# Side-chain changes at an antibody interface with an anti-anti-sigma factor

On the anti-anti-sigma factor from Desulfoluna, the antibody Fv considered here covers a largely hydrophobic helical face, a patch of strands and neighbouring loops. All structures and binding effects described below are predicted, not measured.

Target sequence: MQYEVEHNDTVAIVTLTGSVTIEHAAELKELLNRVLTEATEVVVNMGNITHLDLAGIQLFCAACRSAEGGGTRLLPKLTGSEVIPAALMEAGFNRRDTCAEQRCETCFWKGDVS

Starting Fv: VH: QVQLQESGAEVMKPGASVKISCKATGYTFIFNPMEWMKQRPGGGLEYIGEILPIFGPTYYNEKFKGKATFTADTSSNTAYMQLSSLTSEDSAVYYCARDTNDNSYWGQGTTLTVSS VL: DIELTQSPATLSVTPGDSVSLSCRASQSVFKLLHWYQQKSHEPPRLLIKYASTLVSGIPSRFSGSGSGTDFTLSINSVETEDFGMYFCGQDLGLPDTFGGGTKLEIK

Here is the predicted structure of the unmutated complex.
Amino acid sequence: MQYEVEHNDTVAIVTLTGSVTIEHAAELKELLNRVLTEATEVVVNMGNITHLDLAGIQLFCAACRSAEGGGTRLLPKLTGSEVIPAALMEAGFNRRDTCAEQRCETCFWKGDVS
Amino acid sequence: QVQLQESGAEVMKPGASVKISCKATGYTFIFNPMEWMKQRPGGGLEYIGEILPIFGPTYYNEKFKGKATFTADTSSNTAYMQLSSLTSEDSAVYYCARDTNDNSYWGQGTTLTVSS
Amino acid sequence: DIELTQSPATLSVTPGDSVSLSCRASQSVFKLLHWYQQKSHEPPRLLIKYASTLVSGIPSRFSGSGSGTDFTLSINSVETEDFGMYFCGQDLGLPDTFGGGTKLEIK
Repeated sequence: MQYEVEHNDTVAIVTLTGSVTIEHAAELKELLNRVLTEATEVVVNMGNITHLDLAGIQLFCAACRSAEGGGTRLLPKLTGSEVIPAALMEAGFNRRDTCAEQRCETCFWKGDVS
Repeated sequence: QVQLQESGAEVMKPGASVKISCKATGYTFIFNPMEWMKQRPGGGLEYIGEILPIFGPTYYNEKFKGKATFTADTSSNTAYMQLSSLTSEDSAVYYCARDTNDNSYWGQGTTLTVSS
Repeated sequence: DIELTQSPATLSVTPGDSVSLSCRASQSVFKLLHWYQQKSHEPPRLLIKYASTLVSGIPSRFSGSGSGTDFTLSINSVETEDFGMYFCGQDLGLPDTFGGGTKLEIK
């Protein structure tokens, strides 16, 4: 997993490249925790992710929940990534009740469509 | 190779509903978001929202909530946008579009005319 | 919403002139700003992605620069097929937004 962070006092963009998997979970968790303290809105650019497993999926859900508690938003940008929808389907996130189990006000993966 | 083919022009009366289709070929439809845009004559482009066909709608612009409804038929690789309670303000060209990291692909546009 | 302001609204030039079109964002969009061309009765065509990356198949007389809030599309030696509308668009924040456009017309 490689990453770049670009930010100002309000918004940060985290660009992830390569595998976002259990082997990188500690590094990803530390990165997200840090960036969530540095900005009020964090956009995760996922277009260059080549592999995503269940650990990666769940870690973003946990980070989203933590961001809501701290008054910060964590949002995905899925443009260019077929890997992300495919991994979510394999993990069962195409079923409607999966996001309720993550207990986010807005599901990180499915967005706000109310 | 990537192609988005929209349905033909529509002339509608106020208060009616219309359903615009966008048939996708040349890529994996279910894994790629489809965006919808509105362009009135002489005006700029407005983003209506998007659908990820495997999940359904993922975003509606606040200006179009209650106006636009997105659906998709994954068996025919076709996205749909329904516009309800039509007024003259809905007269526009409507585009479906798909972005990638290095390009953007647009349907040919569907002209909607709402007249009494 | 992130507002994009394009200037000038209309630009009248003779073929062979070089021109620059401006797009300003109401807040930083970093490099997530894209340039489109639209000719009459056609959909928009992407010219420049991520502020400065020329799209495959687009002539090299087009170039883009800028980051943050101030962006420029440049056309070296305008050709007759270049006349039409030019839009900037951003996709950092939802909703995606577009500028009001610059009309490039023959003098």

The prefixes H: and L: mark the binder's heavy and light chains; unprefixed residues belong to the target. Numbering runs sequentially along each chain, without an antibody scheme. The heavy chain meets the helical face around Pro85 and Phe93, and the light chain meets the strands around Ile13 and Lys77. Each variant is compared with the parent sequence, the best design up to that point.

## The helical face and Lys77

The first variant changes H:phenylalanine 31 to tyrosine, H:arginine 98 to tyrosine, H:threonine 100 to valine and L:aspartate 91 to glutamate, for a large predicted loss. In the parent, H:Phe31 lies against Glu82, Pro85, Ala86 and Met89, while L:Asp91 makes a salt bridge and a backbone hydrogen bond with Lys77. An added hydroxyl or longer acid may disturb these fits, but the variant cannot be placed reliably.

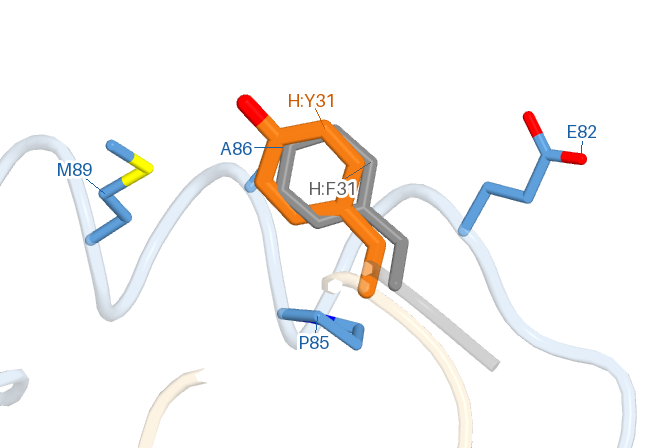
H:Phe31 to tyrosine beside Glu82, Pro85, Ala86 and Met89, with the old side chain gray, the new one orange and target residues blue. Dashes in these pictures mark polar contacts in a single prediction; only those that persist from model to model count as bonds in the text.

Changing H:threonine 28 to asparagine, H:isoleucine 54 to methionine and H:phenylalanine 55 to tyrosine ranks far lower, with no dependable binding mode. H:Ile54 normally touches Met89, and H:Phe55 nestles among Leu88, Phe93, Asn94 and Lys110, where a hydroxyl could be costly to bury.

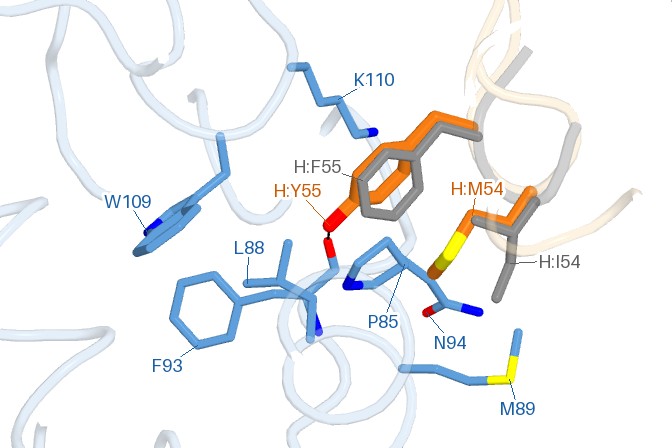
H:Phe55 to tyrosine and H:Ile54 to methionine near Leu88, Met89 and Phe93.

With H:isoleucine 54 to leucine, H:proline 57 to phenylalanine and L:leucine 32 to asparagine, the modelled interface deteriorates sharply. The variant's position is uncertain, but it adds bulk where H:Pro57 grazes Val113 and removes the nonpolar support L:Leu32 gives Lys77.

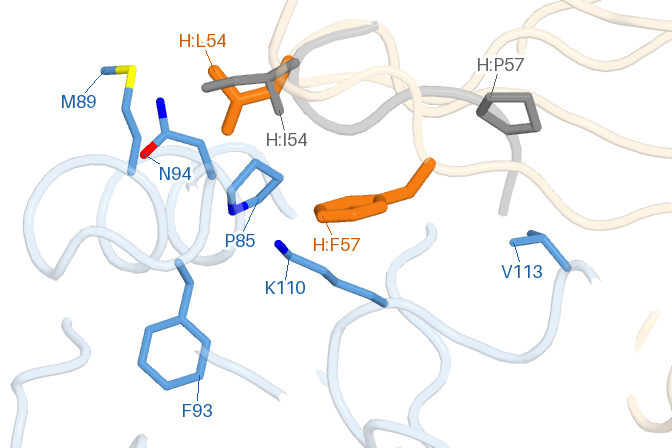
H:Ile54 to leucine and H:Pro57 to phenylalanine near Met89 and Val113, overlaid on the parent's pose.

The combination of H:phenylalanine 31 to valine, L:leucine 32 to arginine and L:aspartate 91 to asparagine is predicted to weaken binding greatly. No convincing complex emerges. Valine offers the helix less surface, and the light-chain changes remove a negative charge and add a positive one beside Lys77, plausibly repelling it.

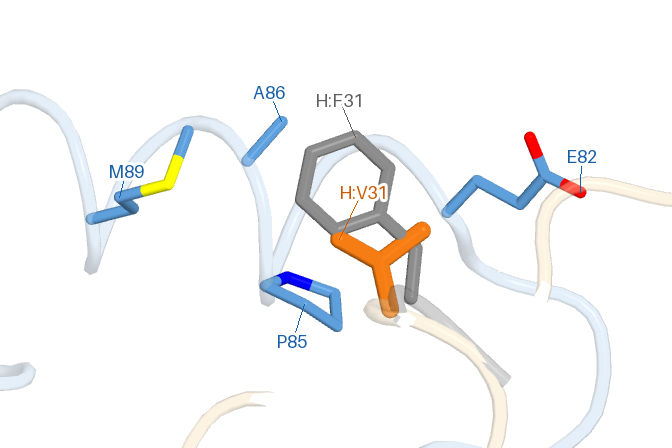
H:Phe31 to valine near Pro85 and Met89, overlaid on the parent's pose.

Pairing H:aspartate 99 to glutamate with L:leucine 32 to asparagine also ranks far lower and leaves the docking unresolved. H:Asp99 only brushes Thr79, so lost packing against Lys77 is the likelier cause, though it is not isolated.

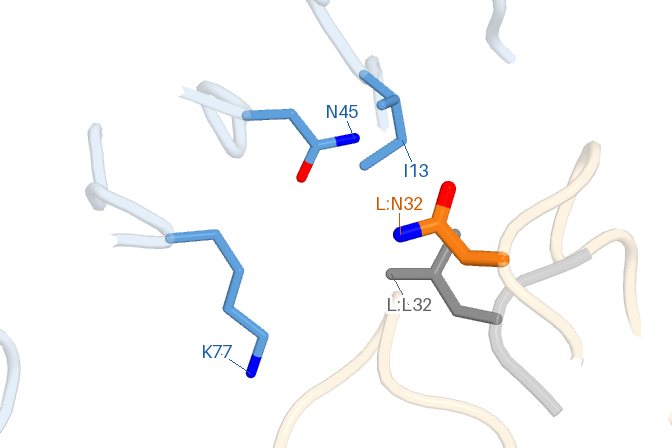
L:Leu32 to asparagine beside Ile13, Asn45 and Lys77.

## The Thr79 loop and surrounding contacts

Changing H:threonine 100 to aspartate and L:leucine 94 to lysine brings a predicted gain, and both changes enter the parent sequence. H:Asp100 skims Gly80 as well as Thr79, while L:94 has no persistent target contact before or after. These contacts do not explain the gain.

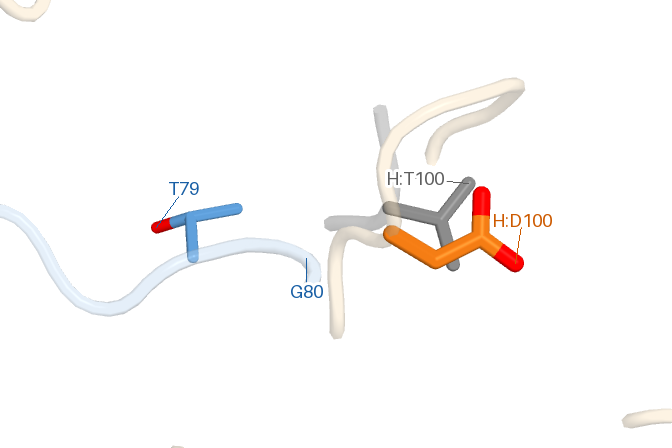
H:Thr100 to aspartate beside Thr79 and Gly80.

A variant with H:threonine 28 to asparagine, H:proline 57 to isoleucine and L:leucine 92 to tryptophan is expected to be a much weaker binder. The heavy-chain positions are marginal contacts, whereas L:Leu92 rests on Ile13. Tryptophan may be too large there, although no trustworthy structure is available to show it.

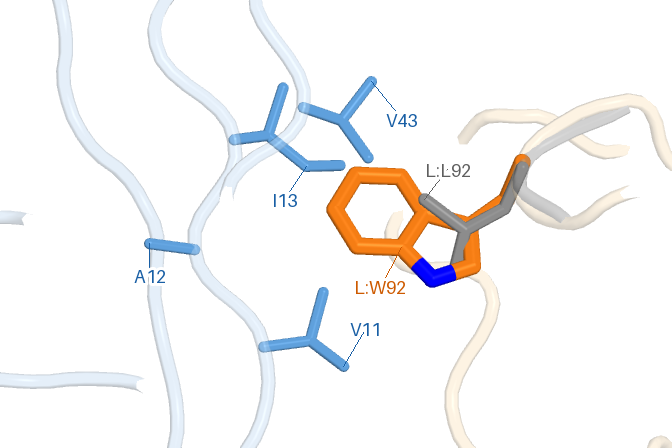
L:Leu92 to tryptophan near Val11, Ile13 and Val43, overlaid on the parent's pose.

Together, H:phenylalanine 31 to glutamate and H:asparagine 32 to lysine give a large predicted loss, with no settled placement. The parent's ring covers the helix and H:Asn32 hydrogen-bonds to Glu82. Lysine could in principle pair with Glu82, but glutamate puts a like charge nearby and gives up the hydrophobic cover.

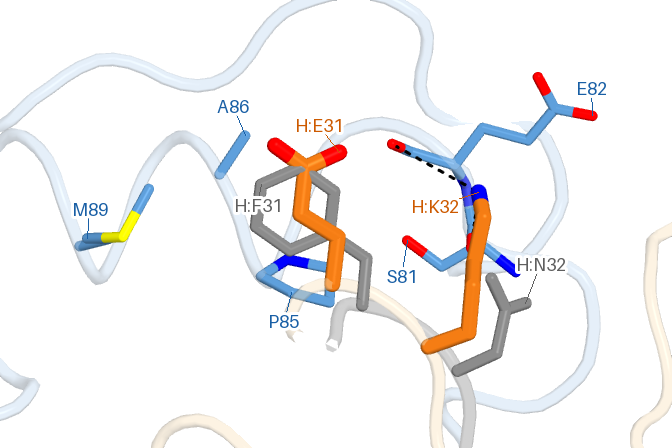
H:Phe31 to glutamate and H:Asn32 to lysine near Glu82 and Pro85.

The next variant changes H:isoleucine 54 to leucine, H:aspartate 100 to threonine, L:leucine 32 to asparagine and L:lysine 94 to asparagine, and ranks far lower. Its orientation is unclear. It discards both adopted residues and again removes the leucine against Lys77, obscuring any effect of H:Leu54 near Pro85 and Met89.

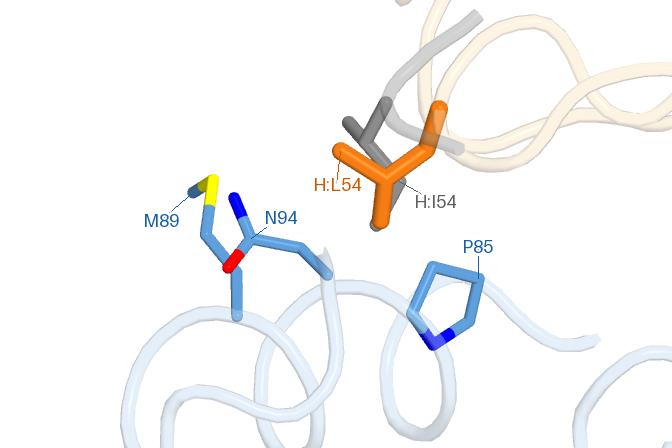
H:Ile54 to leucine near Pro85, Met89 and Asn94.

## The Lys110 region and the strand patch

With H:isoleucine 54 to leucine, H:proline 57 to glutamate and H:aspartate 99 to glutamate, the modelled interface deteriorates severely. Yet H:Leu54 retains Pro85 and Met89, H:Glu57 forms salt bridges with Arg96 and Lys110, and H:Glu99 stays peripheral. H:Leu52 loses Pro85, but the contacts hardly account for so large a drop. Exposed salt bridges often repay little of the cost of displacing water.

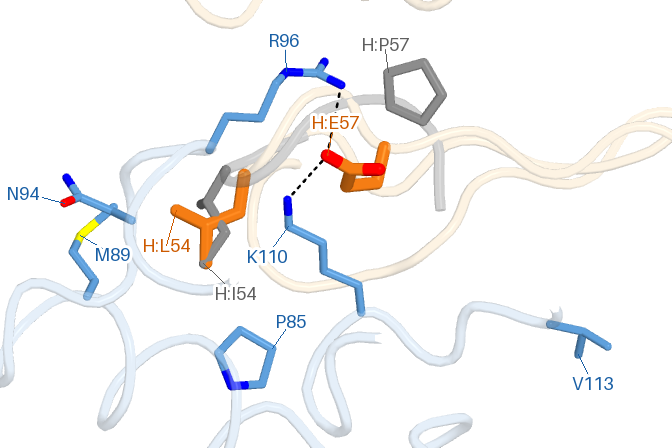
H:Ile54 to leucine and H:Pro57 to glutamate near Met89, Arg96 and Lys110.

Changing H:asparagine 32 to tyrosine, H:phenylalanine 55 to serine, L:phenylalanine 30 to arginine and L:serine 52 to asparagine is predicted to weaken binding greatly. No reliable complex forms in the model. Two rings disappear at once, H:Phe55 from beside Phe93 and L:Phe30 from Glu6, His7, Val11 and Ile13, probably loosening both chains' hold.

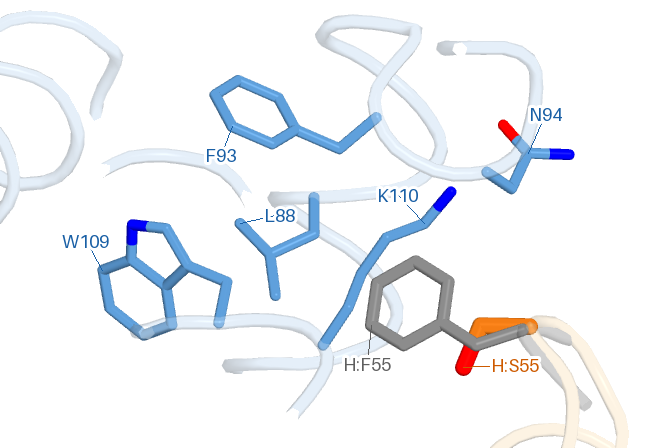
H:Phe55 to serine near Leu88, Phe93 and Lys110, overlaid on the parent's pose.

The changes H:leucine 52 to lysine, H:proline 57 to aspartate and H:aspartate 99 to asparagine produce a predicted loss. H:Lys52 trades packing against Pro85 for a hydrogen bond to the Lys110 backbone. H:Asp57 now leans on Lys110, while H:Phe55 loses that contact. New backbone hydrogen bonds to Ser114 apparently fail to compensate.

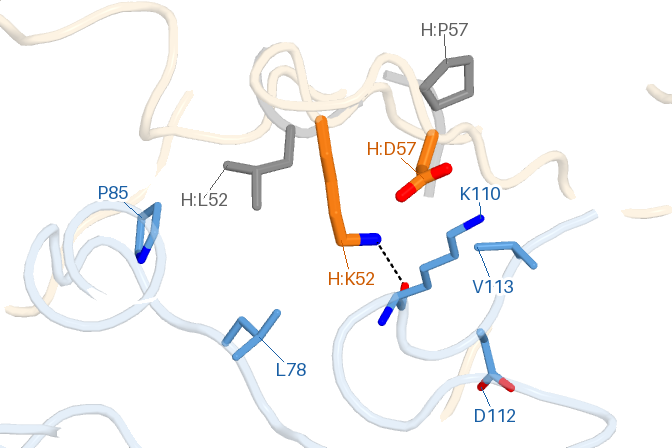
H:Pro57 to aspartate and H:Leu52 to lysine near Pro85 and Lys110.

With H:asparagine 32 to histidine, H:asparagine 101 to leucine and L:leucine 32 to tyrosine, the modelled interface improves, and this becomes the parent sequence. H:His32 preserves the hydrogen bond to Glu82, and H:Leu101 exchanges one to the Gly80 backbone for packing against Thr79. L:Tyr32 keeps Lys77, reaches Ile13 and hydrogen-bonds to Asn45. Its ring and hydroxyl seem well matched to this mixed surface, though the credit cannot be divided.

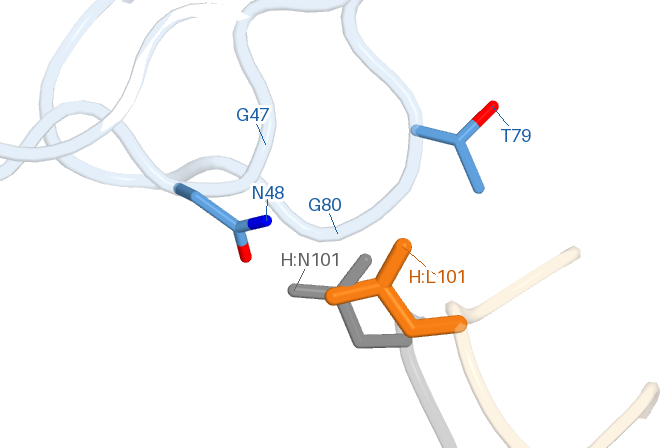
H:Asn101 to leucine beside Thr79 and Gly80.

Changing H:isoleucine 54 to leucine and H:proline 57 to serine leaves the ranking essentially unchanged, so the parent is retained. H:Leu54 reaches beyond Met89 to Pro85 and Asn94, while H:Ser57 remains marginal. Losses elsewhere, including the salt bridge from L:Asp91 to Lys77, may offset the added packing.

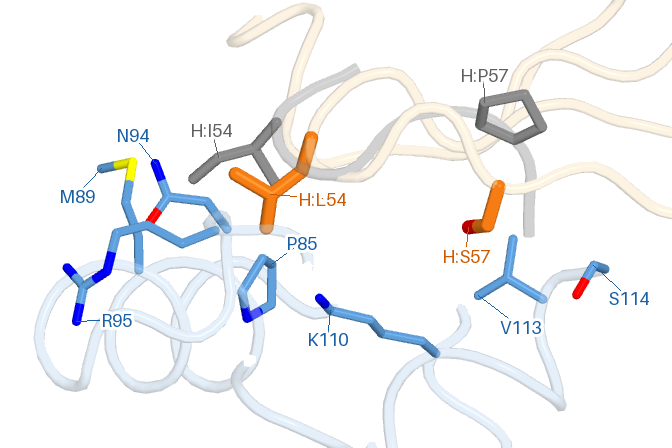
H:Ile54 to leucine and H:Pro57 to serine near Met89, Asn94 and Lys110.

## The Phe93 patch and its flanking sites

A much weaker binder is expected from H:phenylalanine 55 to leucine, L:tyrosine 50 to tryptophan and L:leucine 92 to asparagine. The placement is doubtful. L:Tyr50 scarcely reaches Thr79, so reduced hydrophobic cover of Leu88 and Phe93, or of Ile13, is the more natural explanation.

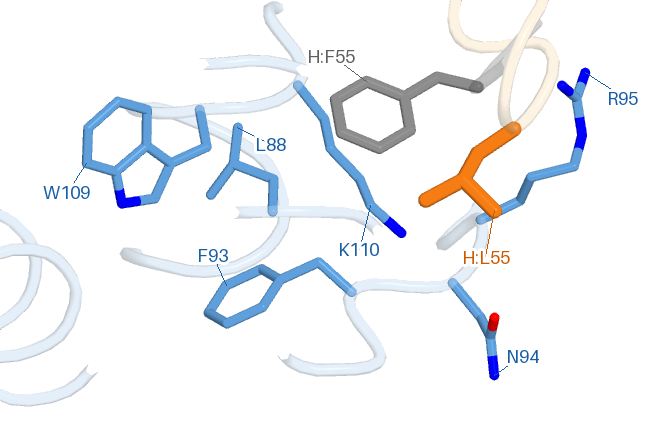
H:Phe55 to leucine near Leu88 and Phe93, overlaid on the parent's pose.

Combining H:histidine 32 to asparagine, H:phenylalanine 55 to leucine, L:phenylalanine 30 to isoleucine and L:tyrosine 32 to asparagine gives a large predicted loss. H:Asn32 still hydrogen-bonds to Glu82, but H:Leu55 loses Leu88, L:Ile30 loses Asn8 and Val11, and L:Asn32 loses Lys77 and Asn45. The smaller side chains appear unable to span what the rings cover.

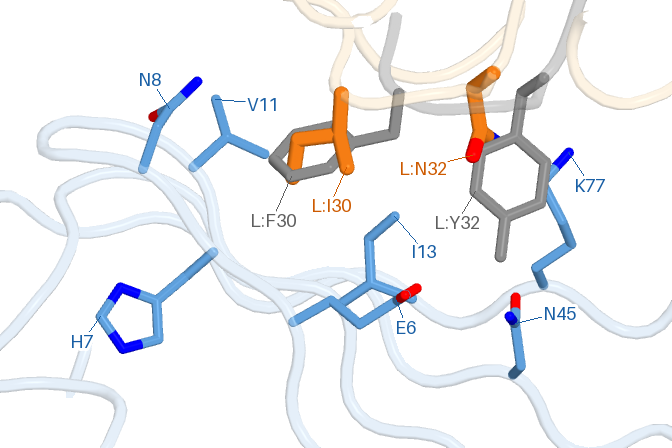
L:Phe30 to isoleucine and L:Tyr32 to asparagine near Val11, Ile13, Asn45 and Lys77.

The set H:isoleucine 54 to leucine, H:proline 57 to serine, L:glycine 93 to leucine and L:aspartate 96 to histidine ranks higher and is carried forward. H:Leu54 now spans Pro85, Leu88, Met89 and Asn94, and H:Ser57 meets Lys110, although the Lys77 salt bridge is lost. Since the heavy-chain pair alone is neutral, the light-chain pair appears to tip the balance. L:Leu93 lightly contacts Val11, Glu41, Val43 and Leu75, which glycine does not reach; L:His96 makes no lasting target contact.

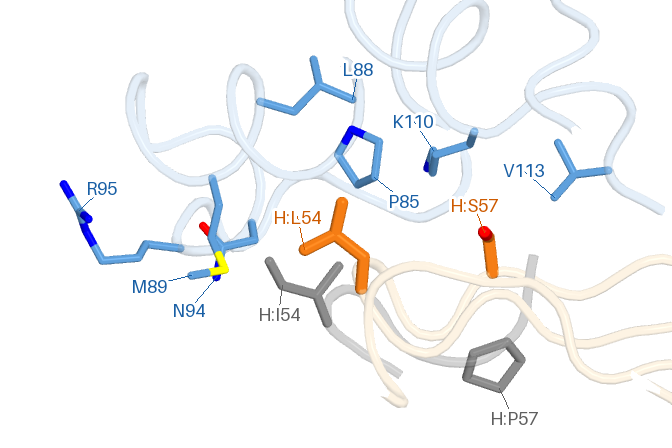
H:Ile54 to leucine and H:Pro57 to serine near Leu88, Met89 and Lys110.

Changing H:phenylalanine 31 to leucine and H:leucine 101 to valine is predicted to weaken binding, and neither change is kept. H:Leu31 retains Glu82 and Pro85 but loses Ala86, and H:Val101 only grazes Thr79 and Gly80. Both substitutions are still hydrophobic, suggesting that reach matters too.

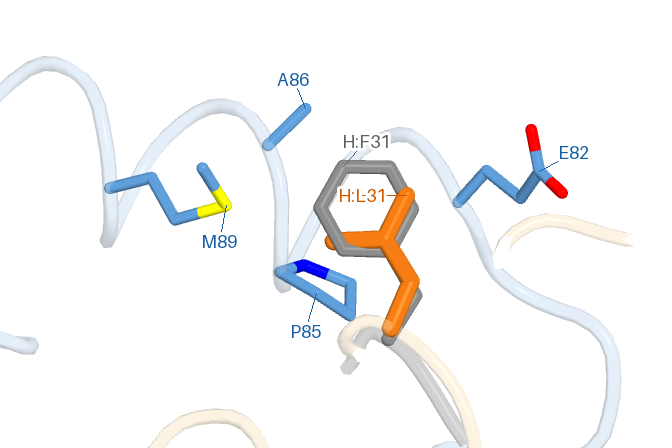
H:Phe31 to leucine beside Glu82, Pro85 and Ala86.

## What the target asks of a binder

The best design carries H:His32, H:Leu54, H:Ser57, H:Asp100, H:Leu101, L:Tyr32, L:Leu93, L:Lys94 and L:His96. It ranks far above the starting Fv and has a confidently predicted interface.

Final Fv: VH: QVQLQESGAEVMKPGASVKISCKATGYTFIFHPMEWMKQRPGGGLEYIGEILPLFGSTYYNEKFKGKATFTADTSSNTAYMQLSSLTSEDSAVYYCARDDLDNSYWGQGTTLTVSS VL: DIELTQSPATLSVTPGDSVSLSCRASQSVFKYLHWYQQKSHEPPRLLIKYASTLVSGIPSRFSGSGSGTDFTLSINSVETEDFGMYFCGQDLLKPHTFGGGTKLEIK

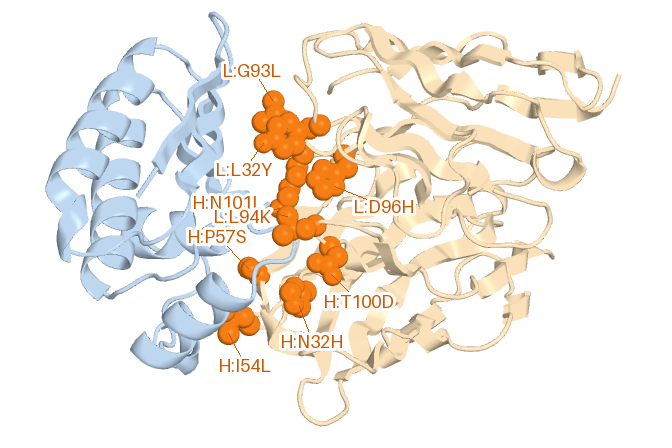
The final complex, with the target pale blue, the binder pale orange and side chains that differ from the start as orange spheres.

The predictions favor phenylalanine at H:31 over Pro85 and Ala86, at H:55 against Leu88 and Phe93, and at L:30 over Val11 and Ile13. Every variant replacing one of these rings ranks lower, though always alongside other changes. Around them, the preferred side chains are leucine or isoleucine at H:54, leucines at H:101, L:92 and L:93, and a small, uncharged residue at H:57. The favored polar partners are histidine at H:32 for Glu82, tyrosine at L:32 for Asn45 and Lys77, and aspartate at L:91, whose backbone hydrogen bond to Lys77 persists in the best design.

The predictions argue against shrinking the aromatic contacts, placing asparagine or arginine at L:32, and trading hydrophobic packing for charged contacts around Lys110.